Scientist: The target is an HTH araC/xylS-type domain-containing protein from Paenibacillus: MASIAERIGISPAYLSSVFSQREQEGYIKFLTRIRMEQAAKLLKQSPKQKIYDIAVKVGYISSKHFSHVFKQHYGVPPGEYQEQ

The starting minibinder is: GLLREFKEFVKNADSYYDQIDEMQATGKIDVDKLDSILDKTLAQKKKVMRMIEERIEKGVYDPGADGFMFDTVLDMALNLKERIEGIKARVAQ

In silico complex, binder last:
């Protein structure tokens, strides 16, 4: 977490100041893209690994949320993507 | 504390996903319920975000755990909001 903020040059104090704005949406969409690209890679590398385990590895506590976001990003649920 | 509120947010959000999934699967869209879910989600997000902000102010913010909670709450709230707004827009057509 700290490494992501530091990588894009944002201090914790600055993150606090922008919590209520369009920048929060941009931050999350950027993070989501990174996580979805990593998830897609893991799904293909580990065709027998459970979706829950892959979700945790890329930073999702909720597999329901992960599956929804993945489908929005790739057009298919992660289980279907894994089998393709 | 913060962890308890965060866990409650995630539990509620998972339940809201189920309710929205059911509405979409049956085609029986309850707009008042969607509005209620959105209002509750945004209120709880605000509470968790305020708790994290207080920890930053006190110098006890943990970039690992608190950062993870910040990211998770922001992500889940935005996705619920966008999903609800999308459903309502389709119903209005």
């Amino acid at each position: 977490m700290a490494s992501i903020a530091e990588r894009i040059g944002i201090s914790p104090a600055y993150l606090s100041s922008v919590f209520s704005q369009r920048e929060q949406e941009g931050y999350i969409k950027f993070l989501t893209r990174i996580r979805m690209e990593q998830a897609a890679k893991l799904l293909k590398q580990s065709p027998k690994q459970k979706i829950y385990d892959i979700a945790v590895k890329v930073g999702y506590i909720s597999s329901k949320h992960f599956s929804h976001v993945f489908k929005q990003h790739y057009g298919v649920p992660p289980g279907e993507y894994q089998e393709q | 504390g913060l962890l308890r509120e965060f866990k409650e947010f995630v539990k509620n959000a998972d339940s809201y996903y189920d309710q929205i999934d059911e509405m979409q699967a049956t085609g029986k869209i309850d707009v008042d319920k969607l509005d209620s879910i959105l209002d509750k989600t945004l209120a709880q997000k605000k509470k968790v975000m305020r708790m994290i902000e207080e920890r930053i102010e006190k110098g006890v913010y943990d970039p690992g755990a608190d950062g993870f909670m910040f990211d998770t709450v922001l992500d889940m709230a935005l996705n619920l909001k966008e999903r609800i707004e999308g459903i309502k827009a389709r119903v209005a057509q």

All structures and binding outcomes here are computational estimates, and none has been measured.

The first round changes the binder's aspartate 18 to tyrosine. What happens?

Colleague: Predicted affinity decreases sharply, and no reliable complex emerges. Asp18, in helix 1, forms a salt bridge with target Lys64. Tyrosine is bulky and neutral, so it probably cannot replace that pairing.

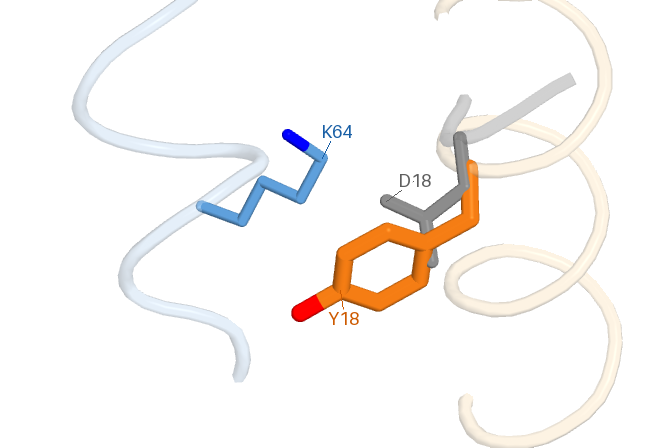
Aspartate 18 to tyrosine near target Lys64, with the old side chain gray, the new one orange and the target blue. Dashes in these pictures mark polar contacts in a single prediction; the text follows the consensus of the predictions, so the two can differ.

Scientist: What about phenylalanine 6 to leucine, lysine 45 to glutamate, glutamate 53 to glutamine and arginine 83 to glutamine?

Colleague: That ranks higher and becomes the baseline. In helix 3, Gln83 adds a hydrogen bond to target His68, where arginine only packed, and binder Asp21 also bonds to that histidine. Leu6 merely grazes target Ile61, while positions 45 and 53 stay peripheral. The new bonds may help, but no single substitution can take the credit.

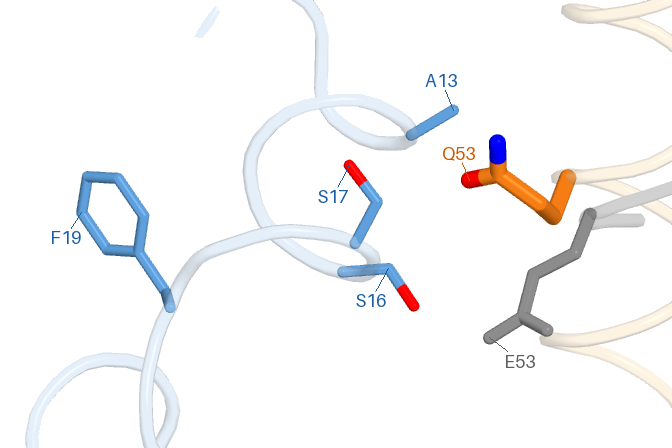
Glutamate 53 to glutamine, with target Ala13, Ser16, Ser17 and Phe19.

Scientist: Next come tyrosine 61 to asparagine, phenylalanine 70 to glutamate and lysine 81 to arginine.

Colleague: Predicted binding is much weaker. The binder's loop residue 61 loses target Ala13, and Glu70 touches that alanine instead of phenylalanine's partners, Pro12, Ser16 and Tyr27. Arg81 preserves the salt bridge to target Glu25, so the other two are likelier suspects.

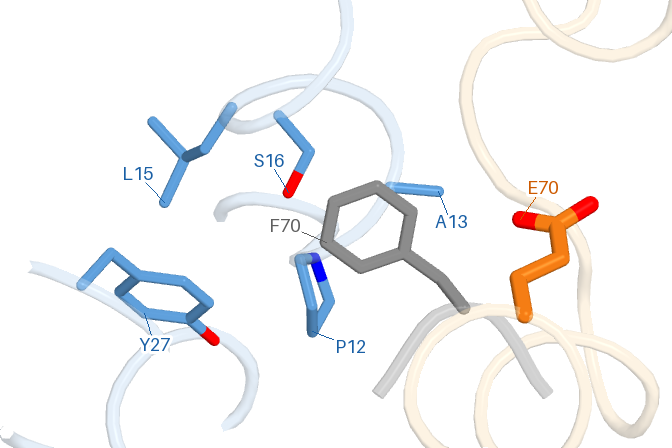
Phenylalanine 70 to glutamate, with target Pro12, Ala13, Ser16 and Tyr27.

Scientist: And methionine 76 to glutamate?

Colleague: It ranks far lower, with no dependable binding arrangement. Met76, in helix 3, rests against target His65. A carboxylate there may pay heavily for being shielded from water.

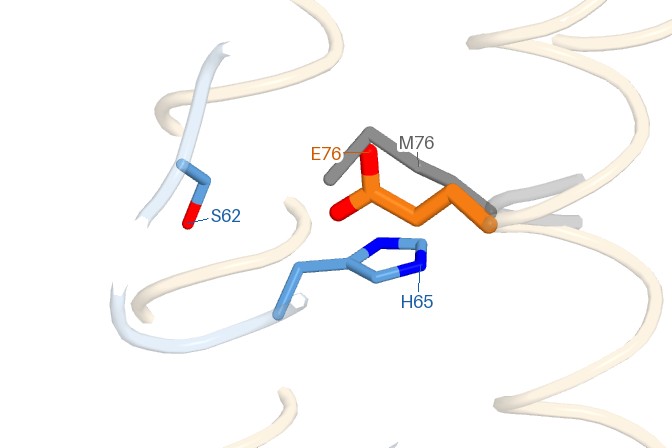
Methionine 76 to glutamate, beside target Ser62 and His65.

Scientist: How does phenylalanine 70 to arginine fare alone?

Colleague: Predicted affinity increases, making this the new baseline. Arg70 only brushes target Ser16 and Tyr27, where phenylalanine packed, while binder Tyr61 settles against target Pro12. These contacts don't clearly explain the gain, but an aromatic ring is evidently dispensable here.

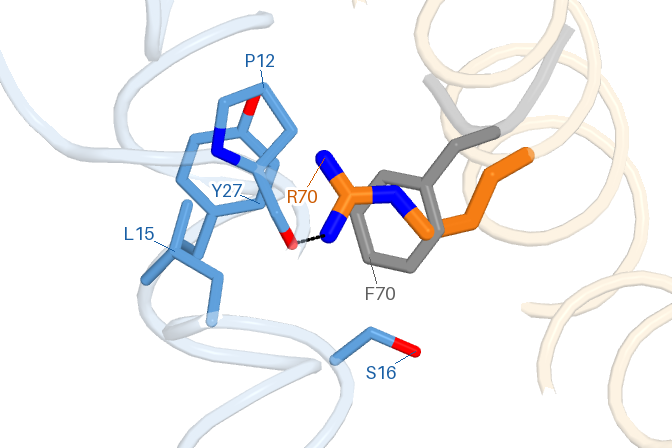
Phenylalanine 70 to arginine, near target Pro12, Leu15, Ser16 and Tyr27.

Scientist: Now take isoleucine 56 to proline, threonine 72 to aspartate, leucine 74 to valine and asparagine 79 to histidine.

Colleague: The combination is predicted to bind worse. His79 adds contacts with target His68 and Gln72, and Val74 still reaches target Ile28. However, Pro56 loses target Ala13, and binder Phe68 leaves target Ile61. Proline may disturb helix 2, and Asp72 puts a charge against the nonpolar Ile61, though neither effect is isolated.

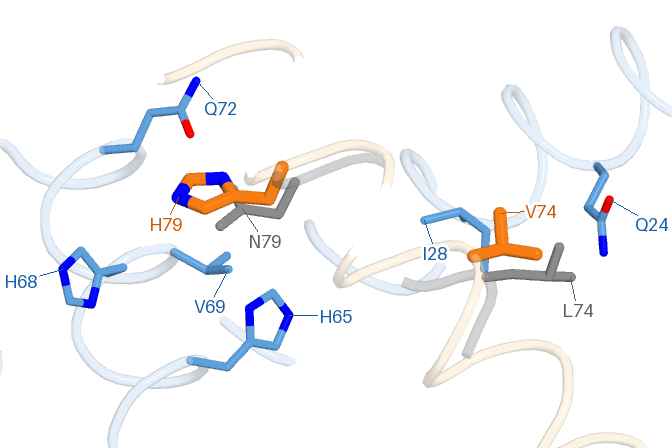
Asparagine 79 to histidine and leucine 74 to valine, with target Gln24, Ile28, His65, His68 and Gln72.

Scientist: What does leucine 78 to arginine do?

Colleague: Predicted affinity drops steeply. Leu78 lies against target Glu25, Ile28 and Lys29, and arginine trades that packing for a hydrogen bond to target Thr32. The bond apparently cannot make up for the lost nonpolar contact, and a positive charge near Lys29 may add to the cost.

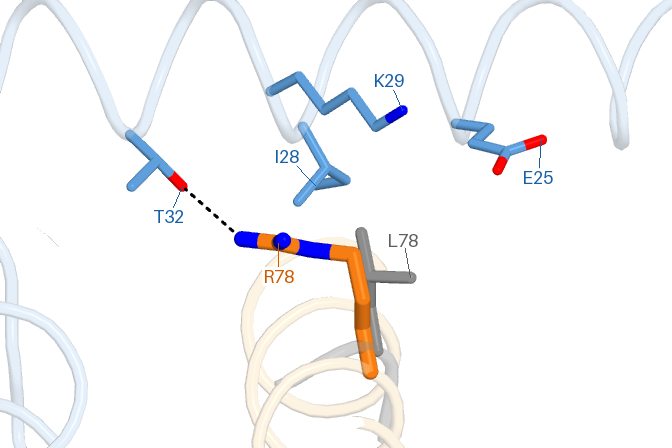
Leucine 78 to arginine, among target Glu25, Ile28, Lys29 and Thr32.

Scientist: Consider aspartate 14 to asparagine, tyrosine 17 to lysine, aspartate 21 to tyrosine and phenylalanine 68 to alanine.

Colleague: That ranks much lower and yields no trustworthy complex. In the baseline, the binder's Asp14, Tyr17 and Asp21 hydrogen-bond to target Ser62, His65 and His68 respectively, while Phe68 covers target Ile61. Removing acids and adding lysine near target Lys64 could hurt, as could losing the rings, but the effects can't be separated.

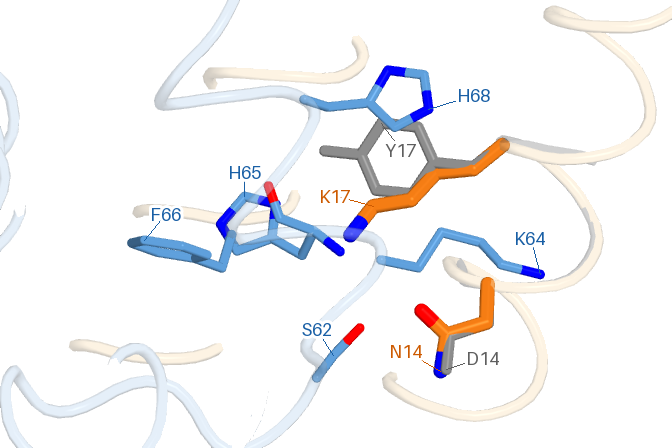
Tyrosine 17 to lysine and aspartate 14 to asparagine, overlaid on the earlier pose near target Ser62, Lys64, His65 and His68.

Scientist: What about leucine 74 to tyrosine?

Colleague: Predicted binding is essentially unchanged, so leucine stays. Tyrosine keeps the contact with target Ile28 and extends to Gln24 and Glu25, while binder Asp71 switches its hydrogen bond from target Tyr27 to Gln24. There seems to be room for a ring, without any net benefit.

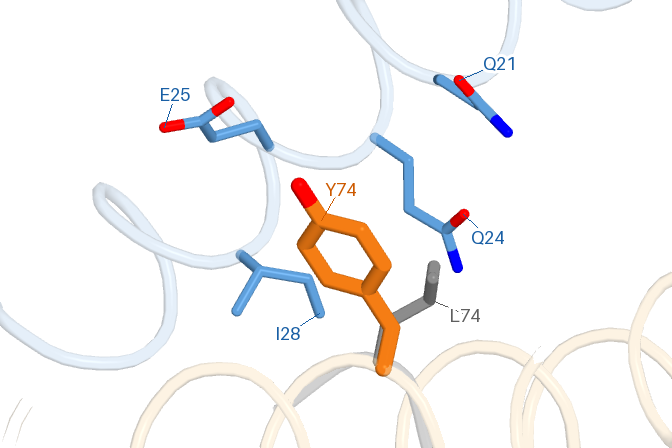
Leucine 74 to tyrosine, with target Gln21, Gln24, Glu25 and Ile28.

Scientist: This round has valine 10 to isoleucine, tyrosine 61 to phenylalanine, methionine 76 to alanine and glutamine 83 to leucine.

Colleague: It ranks about level, and the baseline stands. Ile10 remains marginal, and Phe61 shifts from target Pro12 to Ala13. Leu83 gives up the bond to target His68, while binder Asp75 gains bonds to target Thr32 and Tyr60. Ala76 still touches target His65, suggesting that glutamate's problem there was charge more than the loss of methionine.

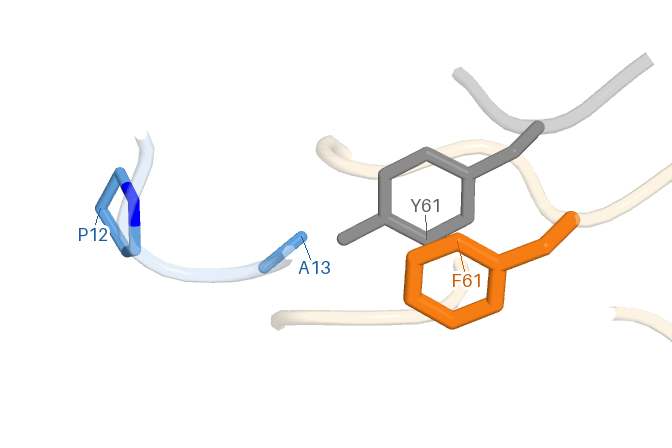
Tyrosine 61 to phenylalanine, beside target Pro12 and Ala13.

Scientist: And glutamine 53 to aspartate, methionine 76 to arginine, leucine 78 to arginine and glutamate 82 to leucine?

Colleague: Predicted binding is far weaker, with no convincing docked structure. Arg78 was already costly alone. In addition, Arg76 brings a charge to the spot facing target His65, and Leu82 cannot keep the salt bridge to target Lys29. Position 53 had only a glancing contact with target Ser16.

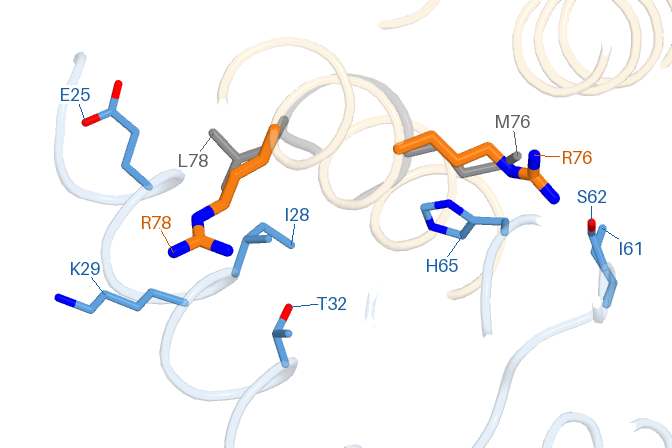
Leucine 78 and methionine 76 to arginine, near target Ile28, Lys29, Thr32 and His65.

Scientist: How about tyrosine 17 to proline, leucine 74 to tyrosine and leucine 78 to proline?

Colleague: The design ranks far lower, and its placement becomes uncertain. Tyr74 was harmless alone, which points to the prolines. Lacking a backbone amide hydrogen, they may distort helices 1 and 3. They also remove Tyr17's ring from target Lys64, His65 and His68, and Leu78's side chain from target Ile28.

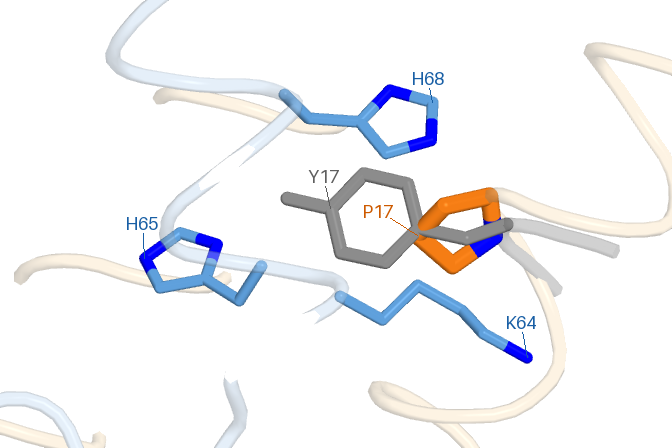
Tyrosine 17 to proline, overlaid on the earlier pose beside target Lys64, His65 and His68.

Scientist: What follows from threonine 41 to valine?

Colleague: Predicted affinity hardly moves, and threonine is kept. Neither side chain at this helix 2 position makes a lasting contact with the target, which probably explains the indifference.

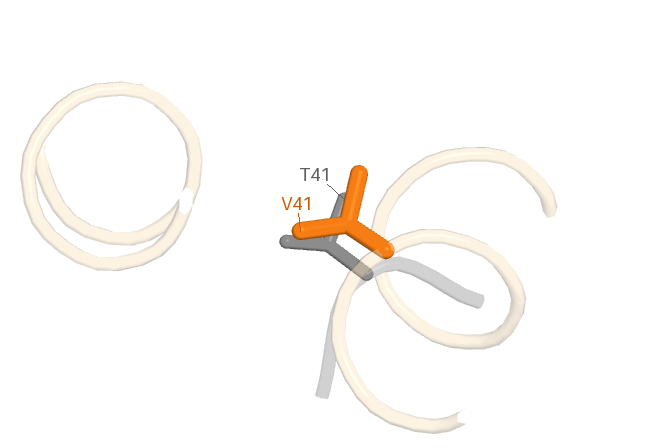
Threonine 41 to valine, with no target residue close enough to show.

Scientist: And glutamate 82 to arginine?

Colleague: It is predicted to bind worse. Glu82 forms a salt bridge with target Lys29. Arginine still lies against that lysine, but the like charges presumably turn attraction into repulsion.

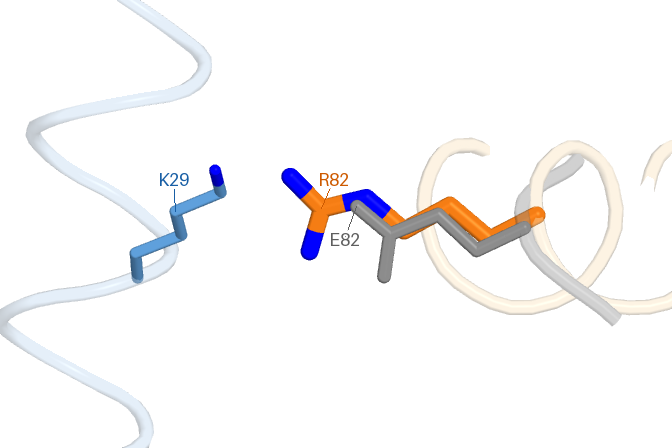
Glutamate 82 to arginine, next to target Lys29.

Scientist: What happens with aspartate 14 to glutamine?

Colleague: Predicted affinity decreases greatly, leaving no credible complex. Asp14 hydrogen-bonds to target Ser62 and sits against Lys64. Glutamine can also hydrogen-bond, but is longer and neutral. The earlier asparagine variant ranked far lower too, though alongside other substitutions, so the negative charge may be what matters.

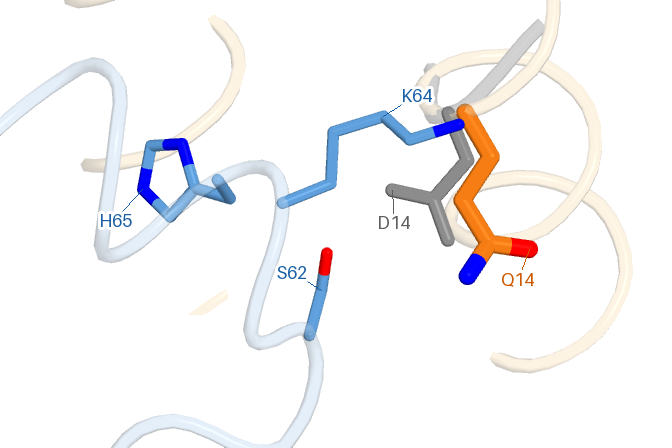
Aspartate 14 to glutamine, overlaid on the earlier pose near target Ser62, Lys64 and His65.

Scientist: And lysine 81 to isoleucine?

Colleague: That ranks much lower. Lys81 pairs with target Glu25, whereas isoleucine makes no stable contact, and binder Asp71 also loses its bond to target Tyr27. The salt bridge may help hold helix 3 in position.

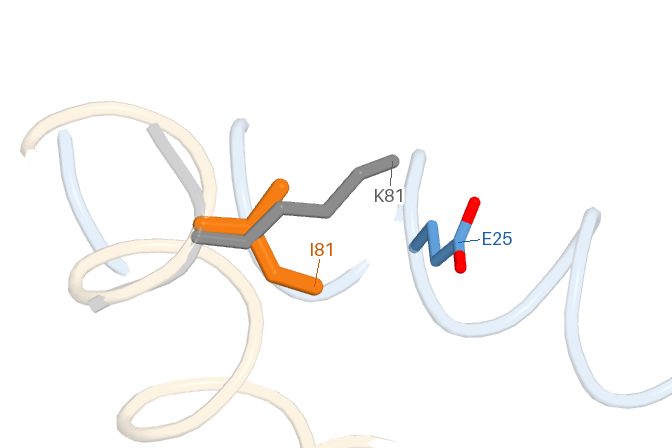
Lysine 81 to isoleucine, near target Glu25.

Scientist: What about leucine 6 to phenylalanine, alanine 13 to glycine and glutamine 83 to valine?

Colleague: Predicted binding is stronger, and this becomes the baseline. Phe6 restores packing on target Ile61, Val83 trades target His68 for Gln72, and Gly13 makes no steady contact. Binder Asp75 gains hydrogen bonds to target Thr32 and Tyr60, while Leu78 loses Glu25 and Ile28 but keeps Lys29. Those Asp75 bonds also appeared in a round with no gain, so the restored ring is a plausible contributor, though not an isolated one.

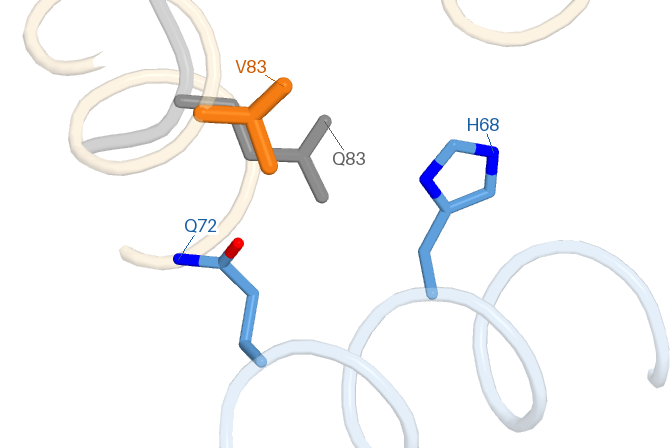
Glutamine 83 to valine, with target His68 and Gln72.

Scientist: Which design comes out best overall?

Colleague: That last one, which is predicted to bind far better than the start. It carries Gly13, Glu45, Gln53, Arg70 and Val83, with Phe6 restored: GLLREFKEFVKNGDSYYDQIDEMQATGKIDVDKLDSILDKTLAQEKKVMRMIQERIEKGVYDPGADGFMRDTVLDMALNLKEVIEGIKARVAQ

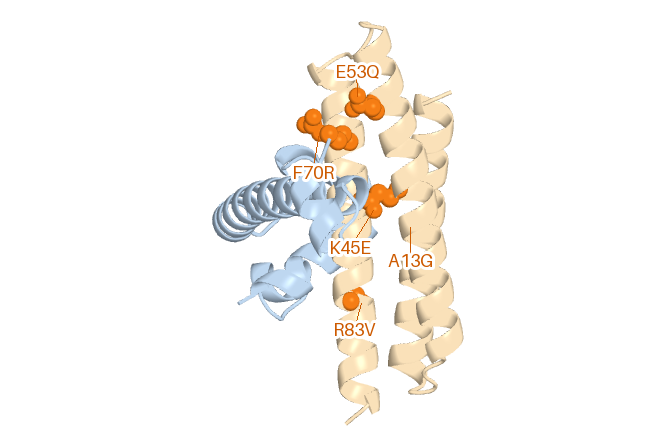
The final complex, with the target pale blue, the binder pale orange and side chains that differ from the start as orange spheres.

Scientist: So what does this target want from a binder?

Colleague: The predictions favor an interface carried by helices 1 and 3, with well-matched charges. That means aspartates at binder positions 14 and 18 by target Ser62 and Lys64, a positive residue at 81 for target Glu25, and a negative one at 82 for target Lys29.

They also favor nonpolar side chains at binder positions 76, facing target His65, and 78, near target Ile28 and Lys29. Leucine or tyrosine suits 74, and arginine is preferred over phenylalanine at 70. With less direct evidence, the best model sets Phe6, Val10 and Phe68 against target Ile61, and uses Tyr17, Asp21, Asp71 and Asp75 for hydrogen bonds.

The predictions argue against removing or reversing those paired charges, charging positions 76 or 78, and probably placing prolines in the helices. Extra contacts alone do not reliably raise a design's rank.